# Fitting a helical minibinder to a PDZ domain

The site on this PDZ domain-containing protein from Paraneoptera posed a problem of mixed chemistry. Aliphatic side chains, a proline and tyrosine rings lay among polar and charged groups, so a binder had to cover nonpolar surface without leaving buried polar atoms unpaired. All structures and binding outcomes here came from prediction, and none was measured.

Target sequence: MGSKKPSTWSVTLKRDGKSQPWGIRLAGGADLNTPLIITKVYARSPSESSLRVGDIIRKIEVYDARDLRHLDAQNLFGNADQSITLVIQRYYE

Starting binder, 92 residues: QEEEEEEEEEETEEDKKQVRKQWRLFRRNLRIFLATFGDLDEEEMEMIFEAFAEYYRPYFKGRKRLFRRFKRILFRLYRELKEEIRREKAQQ

Co-folded model of the target and the binder:
């Protein structure tokens, strides 16, 4: 039973400012004892070229996602200004 | 011989209480997790739940039968909870 090894890498998203949404939906978090997962990526958003449904967020900026409650993660995205750096993990392709 | 439970030979009563508590919390948390989803097609949902299950694989420490059972239960719960959420939404 060999597990498939996921691909993990860093991405930096850029936007014009806080009035422009990042274009993602998140589910999960430490308070739910689940991984933090991207459940939607909107077309023509800052996230479209870098993120996909099913990506697991391992870090947001310097913070390990295992320590982030759902609202903490939402706030980190919302409070970022023009950029946010993530480490993501993707299990296929 | 219904189950292959290497760890149960060493389990205390406190350990069993913790397992039951974890499953109750897991179901509740999974419901909240699913309630935040928009409409996703079947392929997207499978990708999410495959990744979700694999996130937990290390907790089974190579006990393959236990992981398979966990994954089967996870997908059953997902289907049950998704239908419950859909039914509740339709009553609005």
């Amino acid at each position: 039973m060999g597990s498939k090894k996921p691909s993990t890498w860093s991405v930096t998203l850029k936007r014009d400012g806080k009035s422009q949404p990042w274009g993602i939906r998140l589910a999960g978090g430490a308070d739910l004892n689940t991984p933090l997962i991207i459940t939607k990526v909107y077309a023509r958003s800052p996230s479209e070229s870098s993120l996909r449904v099913g990506d697991i967020i391992r870090k947001i900026e310097v913070y390990d996602a295992r320590d982030l409650r759902h609202l903490d993660a939402q706030n980190l995205f919302g409070n970022a200004d023009q950029s946010i750096t993530l480490v993501i993990q993707r299990y296929y392709e | 011989q219904e189950e292959e439970e290497e760890e149960e030979e060493e389990e205390t009563e406190e350990d069993k209480k913790q397992v039951r508590k974890q499953w109750r919390l897991f179901r509740r948390n999974l419901r909240i997790f699913l309630a935040t989803f928009g409409d996703l097609d079947e392929e997207e949902m499978e990708m999410i739940f495959e990744a979700f299950a694999e996130y937990y694989r290390p907790y089974f420490k190579g006990r393959k039968r236990l992981f398979r059972r966990f994954k089967r239960i996870l997908f059953r719960l997902y289907r049950e909870l998704k239908e419950e959420i859909r039914r509740e939404k339709a009553q609005q």

The binder presented helices 2 and 3. Helix 2 lay against target A27, G28, L32 and T39, while helix 3 covered target N33 to P35, I37, T39, V53, I56, Y91 and Y92. Each mutant was made from, and compared with, the working design, meaning the best so far. Swaps always name binder residues.

## Helices 2 and 3 at the central surface

What L25D did to predicted binding was leave it about as it was. Neither leucine nor aspartate at this helix 2 position kept up contact with the target, which probably explains the tolerance for a new charge. The working design kept L25.

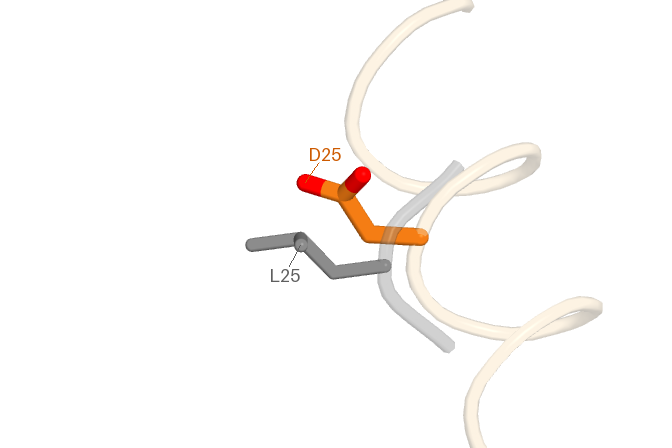
L25D, with no target residue near enough to draw; close-ups show old side chains in gray, new ones in orange and target residues in blue. Each close-up shows one of several predicted models, with close polar atoms joined by dashes; the description keeps to bonds found in a majority of the models.

When N29A+F33H+L34I+F37L was introduced into helix 2, predicted binding weakened, and the mutant could not be placed reliably. Binder N29 had hydrogen-bonded to the backbone of target L32, F33 had covered target A27 and G28, and F37 had covered target A27 and T39; binder L34 had no lasting contact. Alanine cannot supply that side-chain bond and histidine is more polar than phenylalanine, but no single swap could be blamed.

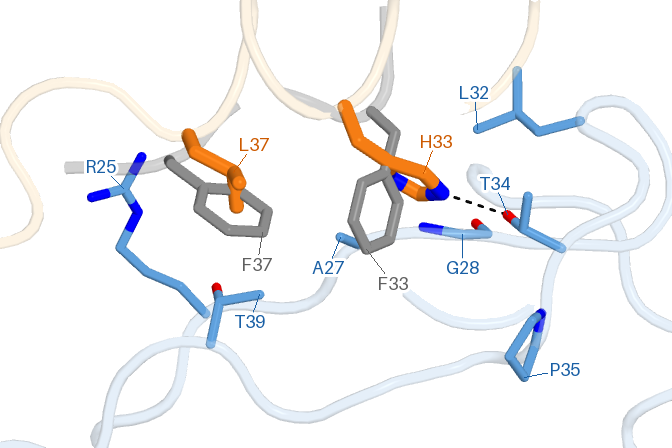
F33H and F37L near target A27, G28, L32 and T39.

A51M likely disfavored complex formation, and strongly. The small alanine on helix 3 had nestled against target I56 and Y91. The mutant had no dependable placement, so crowding by the long methionine was only an inference.

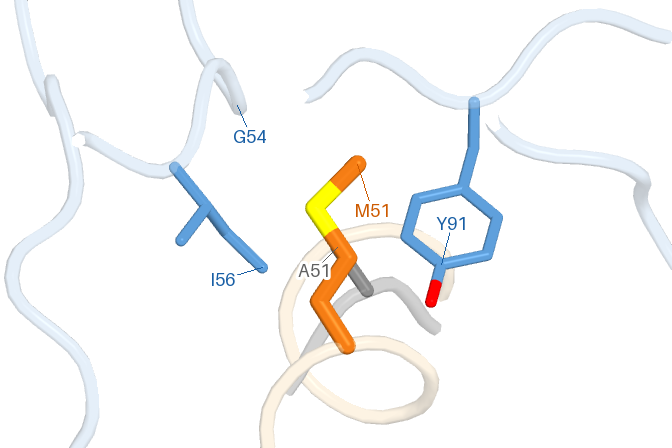
A51M beside target G54, I56 and Y91.

What N29W did to predicted binding was weaken it, leaving the binder's position uncertain. Asparagine had both touched target L32 and hydrogen-bonded to its backbone. A bulky indole probably could not reproduce that compact polar fit.

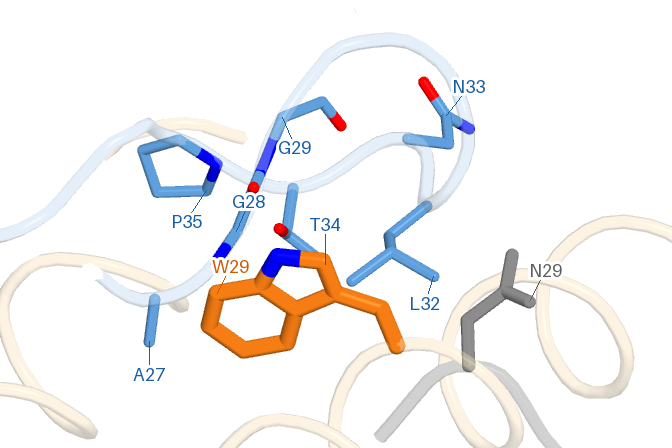
N29W, overlaid on the earlier pose, near target G28, L32 and N33.

With F52Q introduced, predicted binding stayed about the same. The helix 3 phenylalanine had spanned target T34, P35 and I37. Glutamine kept only P35, but binder F33 picked up target I37, perhaps compensating. The starting sequence remained the working design.

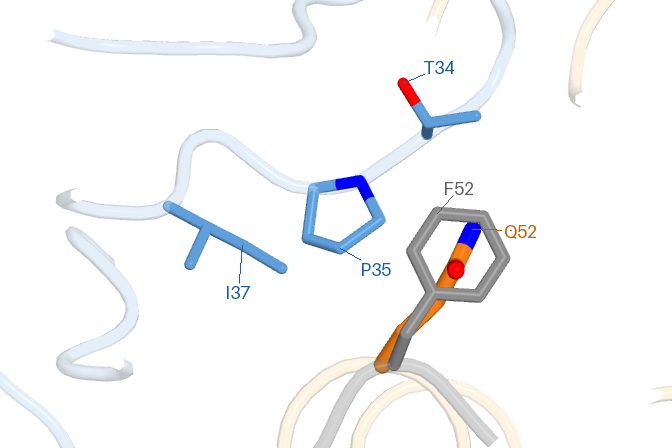
F52Q beside target T34, P35 and I37.

## Around target T39 and the paired tyrosines

T36D+F37L+M47L+Y56F likely favored complex formation, and became the working design. On helix 2, position 36 went from grazing target R25 and A27 to grazing target L26, A27 and H70, while leucine at 37 kept target T39 but let go of A27. On helix 3, L47 still met target Y92, which binder E50 now also reached. F56 stayed against target P35 but lacked the hydroxyl for tyrosine's bond to the target N33 backbone. That bond was evidently dispensable here, though the gain could be credited only to the whole set.

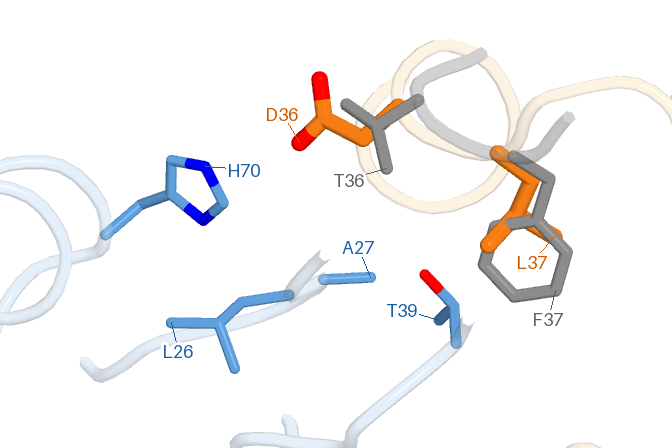
F37L and T36D near target L26, A27, T39 and H70.

What L37E did to predicted binding was weaken it. Glutamate gave up leucine's contact with target T39 and formed a salt bridge with target R25. An exposed ion pair competes with water, and this one apparently did not repay the lost nonpolar contact.

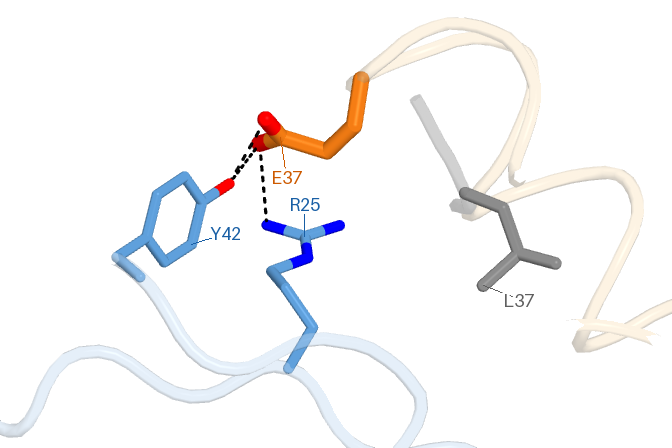
L37E near target R25 and Y42, with the previous binder overlaid on the new pose.

When N29L+I32L+L37T+L47A was introduced, predicted binding weakened sharply and no trustworthy arrangement emerged. Binder N29 and I32 had held target L32, binder L37 had touched target T39, and binder L47 had met target Y92. The set removed a hydrogen-bonding amide, reshaped one side chain and shortened others, and these effects could not be separated.

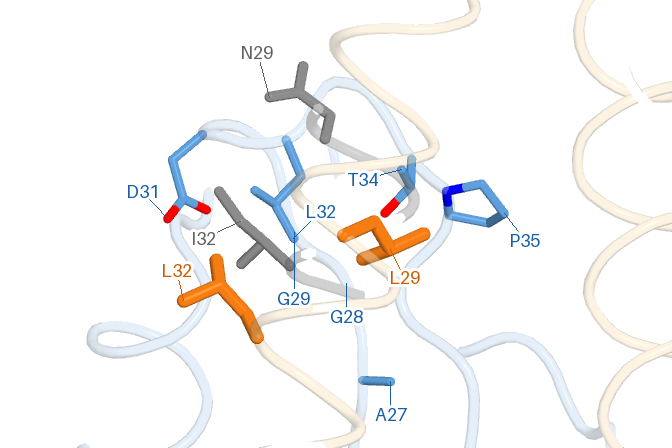
N29L and I32L, overlaid on the earlier pose, near target G28, D31 and L32.

E54P likely disfavored complex formation by a wide margin. Proline still touched target Y91, as glutamate had, and binder F26, F33 and Y55 gained target T34. However, binder E50 lost target Y92 and binder Y55 lost target I56. Proline lacks the backbone NH that a helix uses for hydrogen bonding, so it may have distorted helix 3.

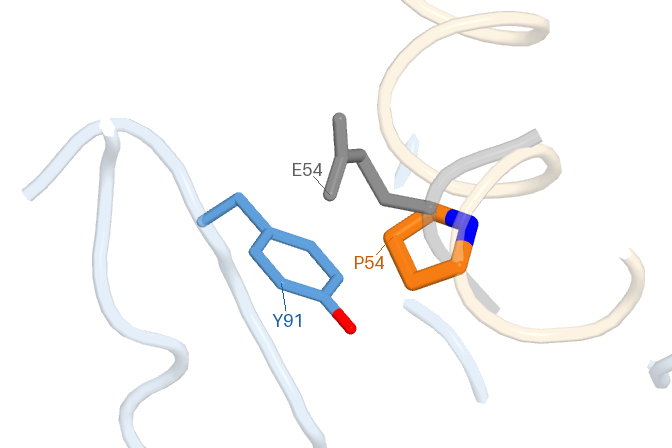
E54P beside target Y91.

What L37F did to predicted binding was leave it essentially unchanged. The restored ring added target A27 to T39, and binder F33 gained target T34, but binder I48 lost target T39 and binder E50 lost target Y92. Either hydrophobic residue seemed to serve, suggesting that F37L had not driven the earlier gain. L37 stayed.

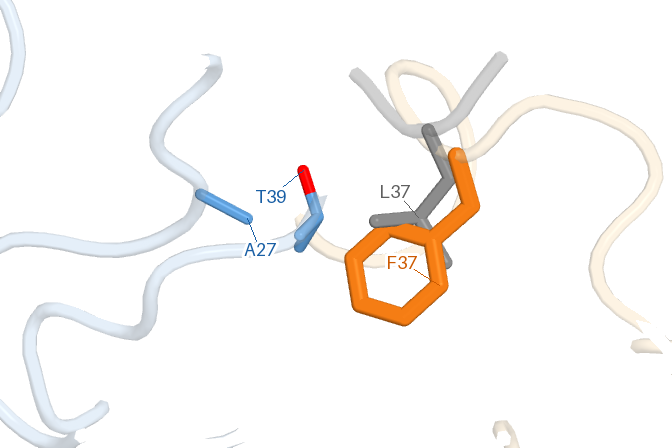
L37F beside target A27 and T39.

## The target I56 patch and the supporting helices

With A51T introduced, predicted binding improved, and the swap was carried forward. Alanine in the working design had touched only target I56, whereas threonine also reached target Y91. Binder L40 gained target T39, while binder F52 lost target I37. Given the methionine result, the space seemed to suit a short branched side chain better than a long one.

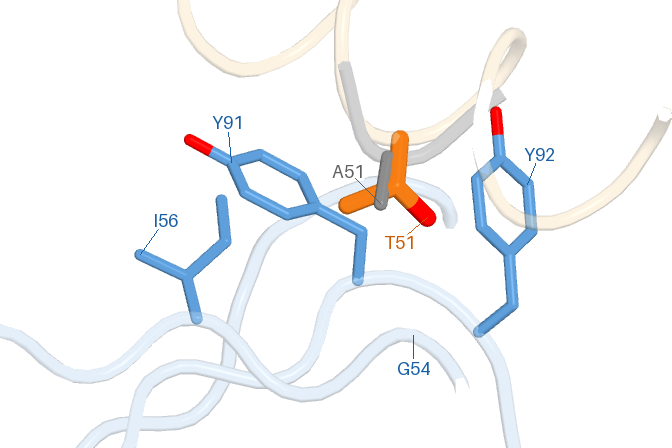
A51T among target G54, I56, Y91 and Y92.

K82M likely favored complex formation, and it too joined the working design. Neither residue at this helix 4 position made sustained contact with the target, and binder L40 lost its contact with target T39. The contacts did not explain the gain; an effect on the binder's own fold was one possibility.

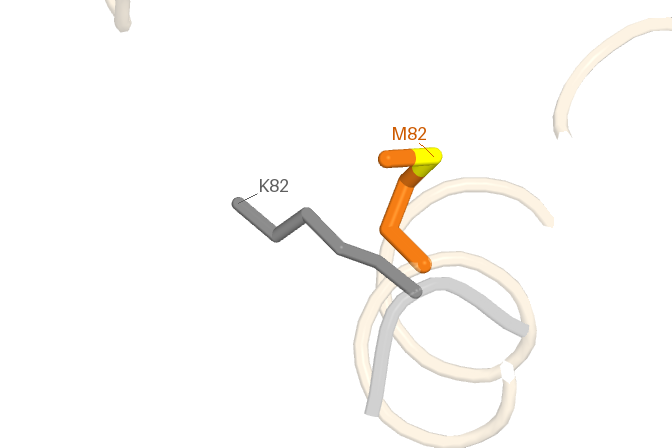
K82M, with no target residue near enough to draw.

What F33V did to predicted binding was weaken it. The helix 2 ring had stretched across target A27, G28, T34 and I37, but valine reached only target L32. Binder I48 and T51 picked up target I37, and binder L40 regained target T39, apparently without making up the difference. Because glycine and alanine offer so little side chain, a broad ring is a natural way to cover them.

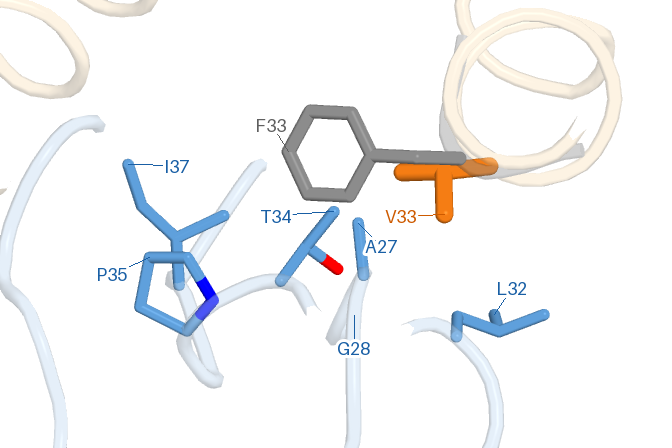
F33V among target A27, G28, L32, T34, P35 and I37.

## Helix 3 and the target's two ends

When R57T was introduced, predicted binding fell steeply. Arginine had extended to target S3, near the N terminus, while threonine made no lasting contact; binder I48 gained target I37. Lost reach may have mattered, as may threonine's lower helix propensity, since the S3 contact alone seemed a thin explanation for so large a drop.

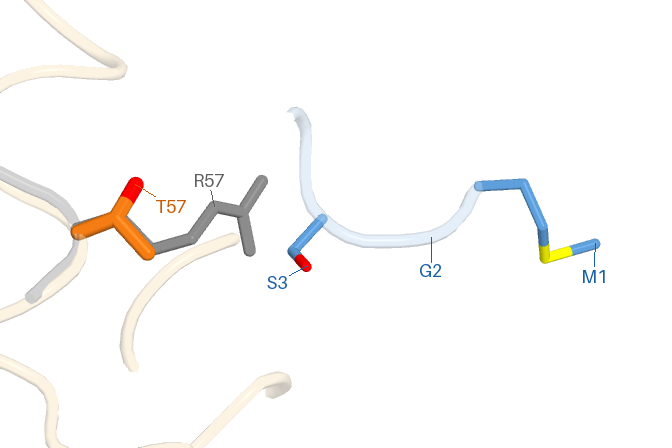
R57T near target M1, G2 and S3.

E50D likely disfavored complex formation severely. Aspartate kept both glutamate's charge and its contact with target Y92, while binder T51 gained target I37 and binder L37 lost target T39. These changes hardly accounted for the outcome. Aspartate is shorter and a poorer helix former, either of which could have unsettled the fit.

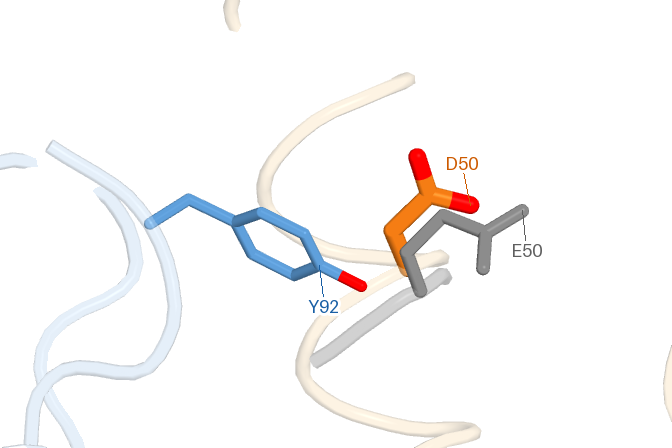
E50D beside target Y92.

What L47M did to predicted binding was weaken it greatly. Leucine had touched target G54 and Y92, whereas methionine, the starting residue, kept only Y92. The branched, less flexible leucine seemed to fit this spot better. That suggested M47L had contributed to the earlier combined gain, although the surrounding sequence had since changed.

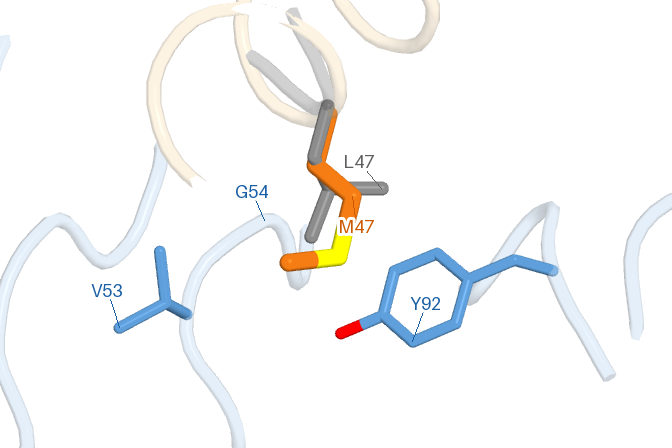
L47M near target V53, G54 and Y92.

With L40R+E50H+T51W+Y55K introduced, predicted binding was far weaker, and the binder shifted on the target. In the binder's loop, L40 had only skimmed target T39; arginine hydrogen-bonded to it and to the target L26 backbone, but pressed against the like-charged target R25. H50 lost target Y92, W51 added target P35 and I37 to I56 and Y91, and K55 traded target P35 and I56 for hydrogen bonds with target N33.

Elsewhere, binder D41 formed a salt bridge with target K40, binder E44 met target R25, and binder F33 lost target G28 while gaining L32. Binder N29 lost its bond to the target L32 backbone, and binder I32 left that leucine too. The new polar contacts apparently did not offset the disruption, which could not be assigned to one swap.

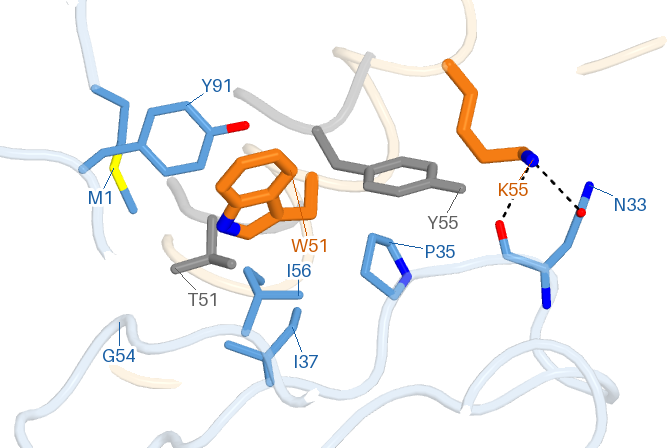
T51W and Y55K near target N33, P35, I37, I56 and Y91, with the previous binder overlaid on the new pose.

N29H+D36G+E54P+R57S likely disfavored complex formation heavily, and the mutant's placement was unreliable. Binder N29 had bonded to the target L32 backbone, D36 had brushed target L26, A27 and H70, E54 had met target K4 and Y91, and R57 had reached target S3. Glycine and proline both tend to destabilize helices, and E54P alone had already fared poorly, but the individual shares here were unknown.

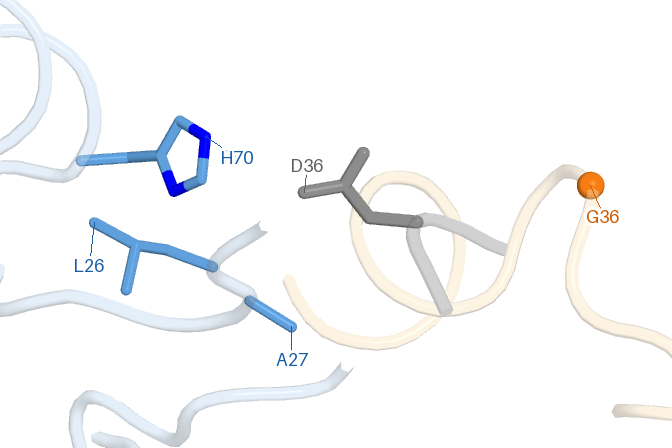
D36G, overlaid on the earlier pose, near target L26, A27 and H70.

## What the target wanted

The best design carried T36D+F37L+M47L+Y56F+A51T+K82M. Its interface was modelled with confidence, and its predicted binding was far better than the start's.

Final sequence: QEEEEEEEEEETEEDKKQVRKQWRLFRRNLRIFLADLGDLDEEEMELIFETFAEYFRPYFKGRKRLFRRFKRILFRLYRELMEEIRREKAQQ

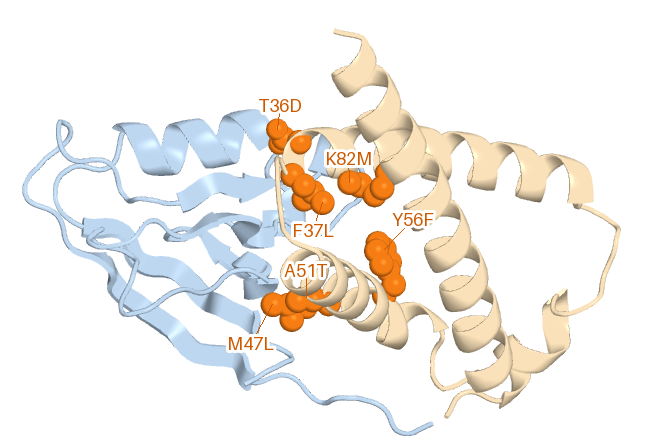
The final complex, with the target pale blue, the binder pale orange and side chains that differ from the start as orange spheres.

On binder helix 2, the predictions favored N29 bonding to the target L32 backbone with I32 alongside, a broad ring at 33 over target A27 and G28, and leucine or phenylalanine at 37 against target T39.

On helix 3, they favored leucine at 47 against target G54 and Y92, compact threonine at 51 against target I56 and Y91, and the long side chains of E50, E54 and R57 reaching the target's two ends. Binder F52, Y55 and F56 surrounded target P35, although 52 tolerated glutamine, and binder E44 and I48 covered target V53. Away from the interface, methionine was preferred to lysine at 82.

The predictions argued against tryptophan at 29, valine at 33, glutamate at 37, methionine at 47 or 51, aspartate at 50, proline at 54 and threonine at 57. Overall, they favored closely fitted side chains on intact helices over added salt bridges or bulk.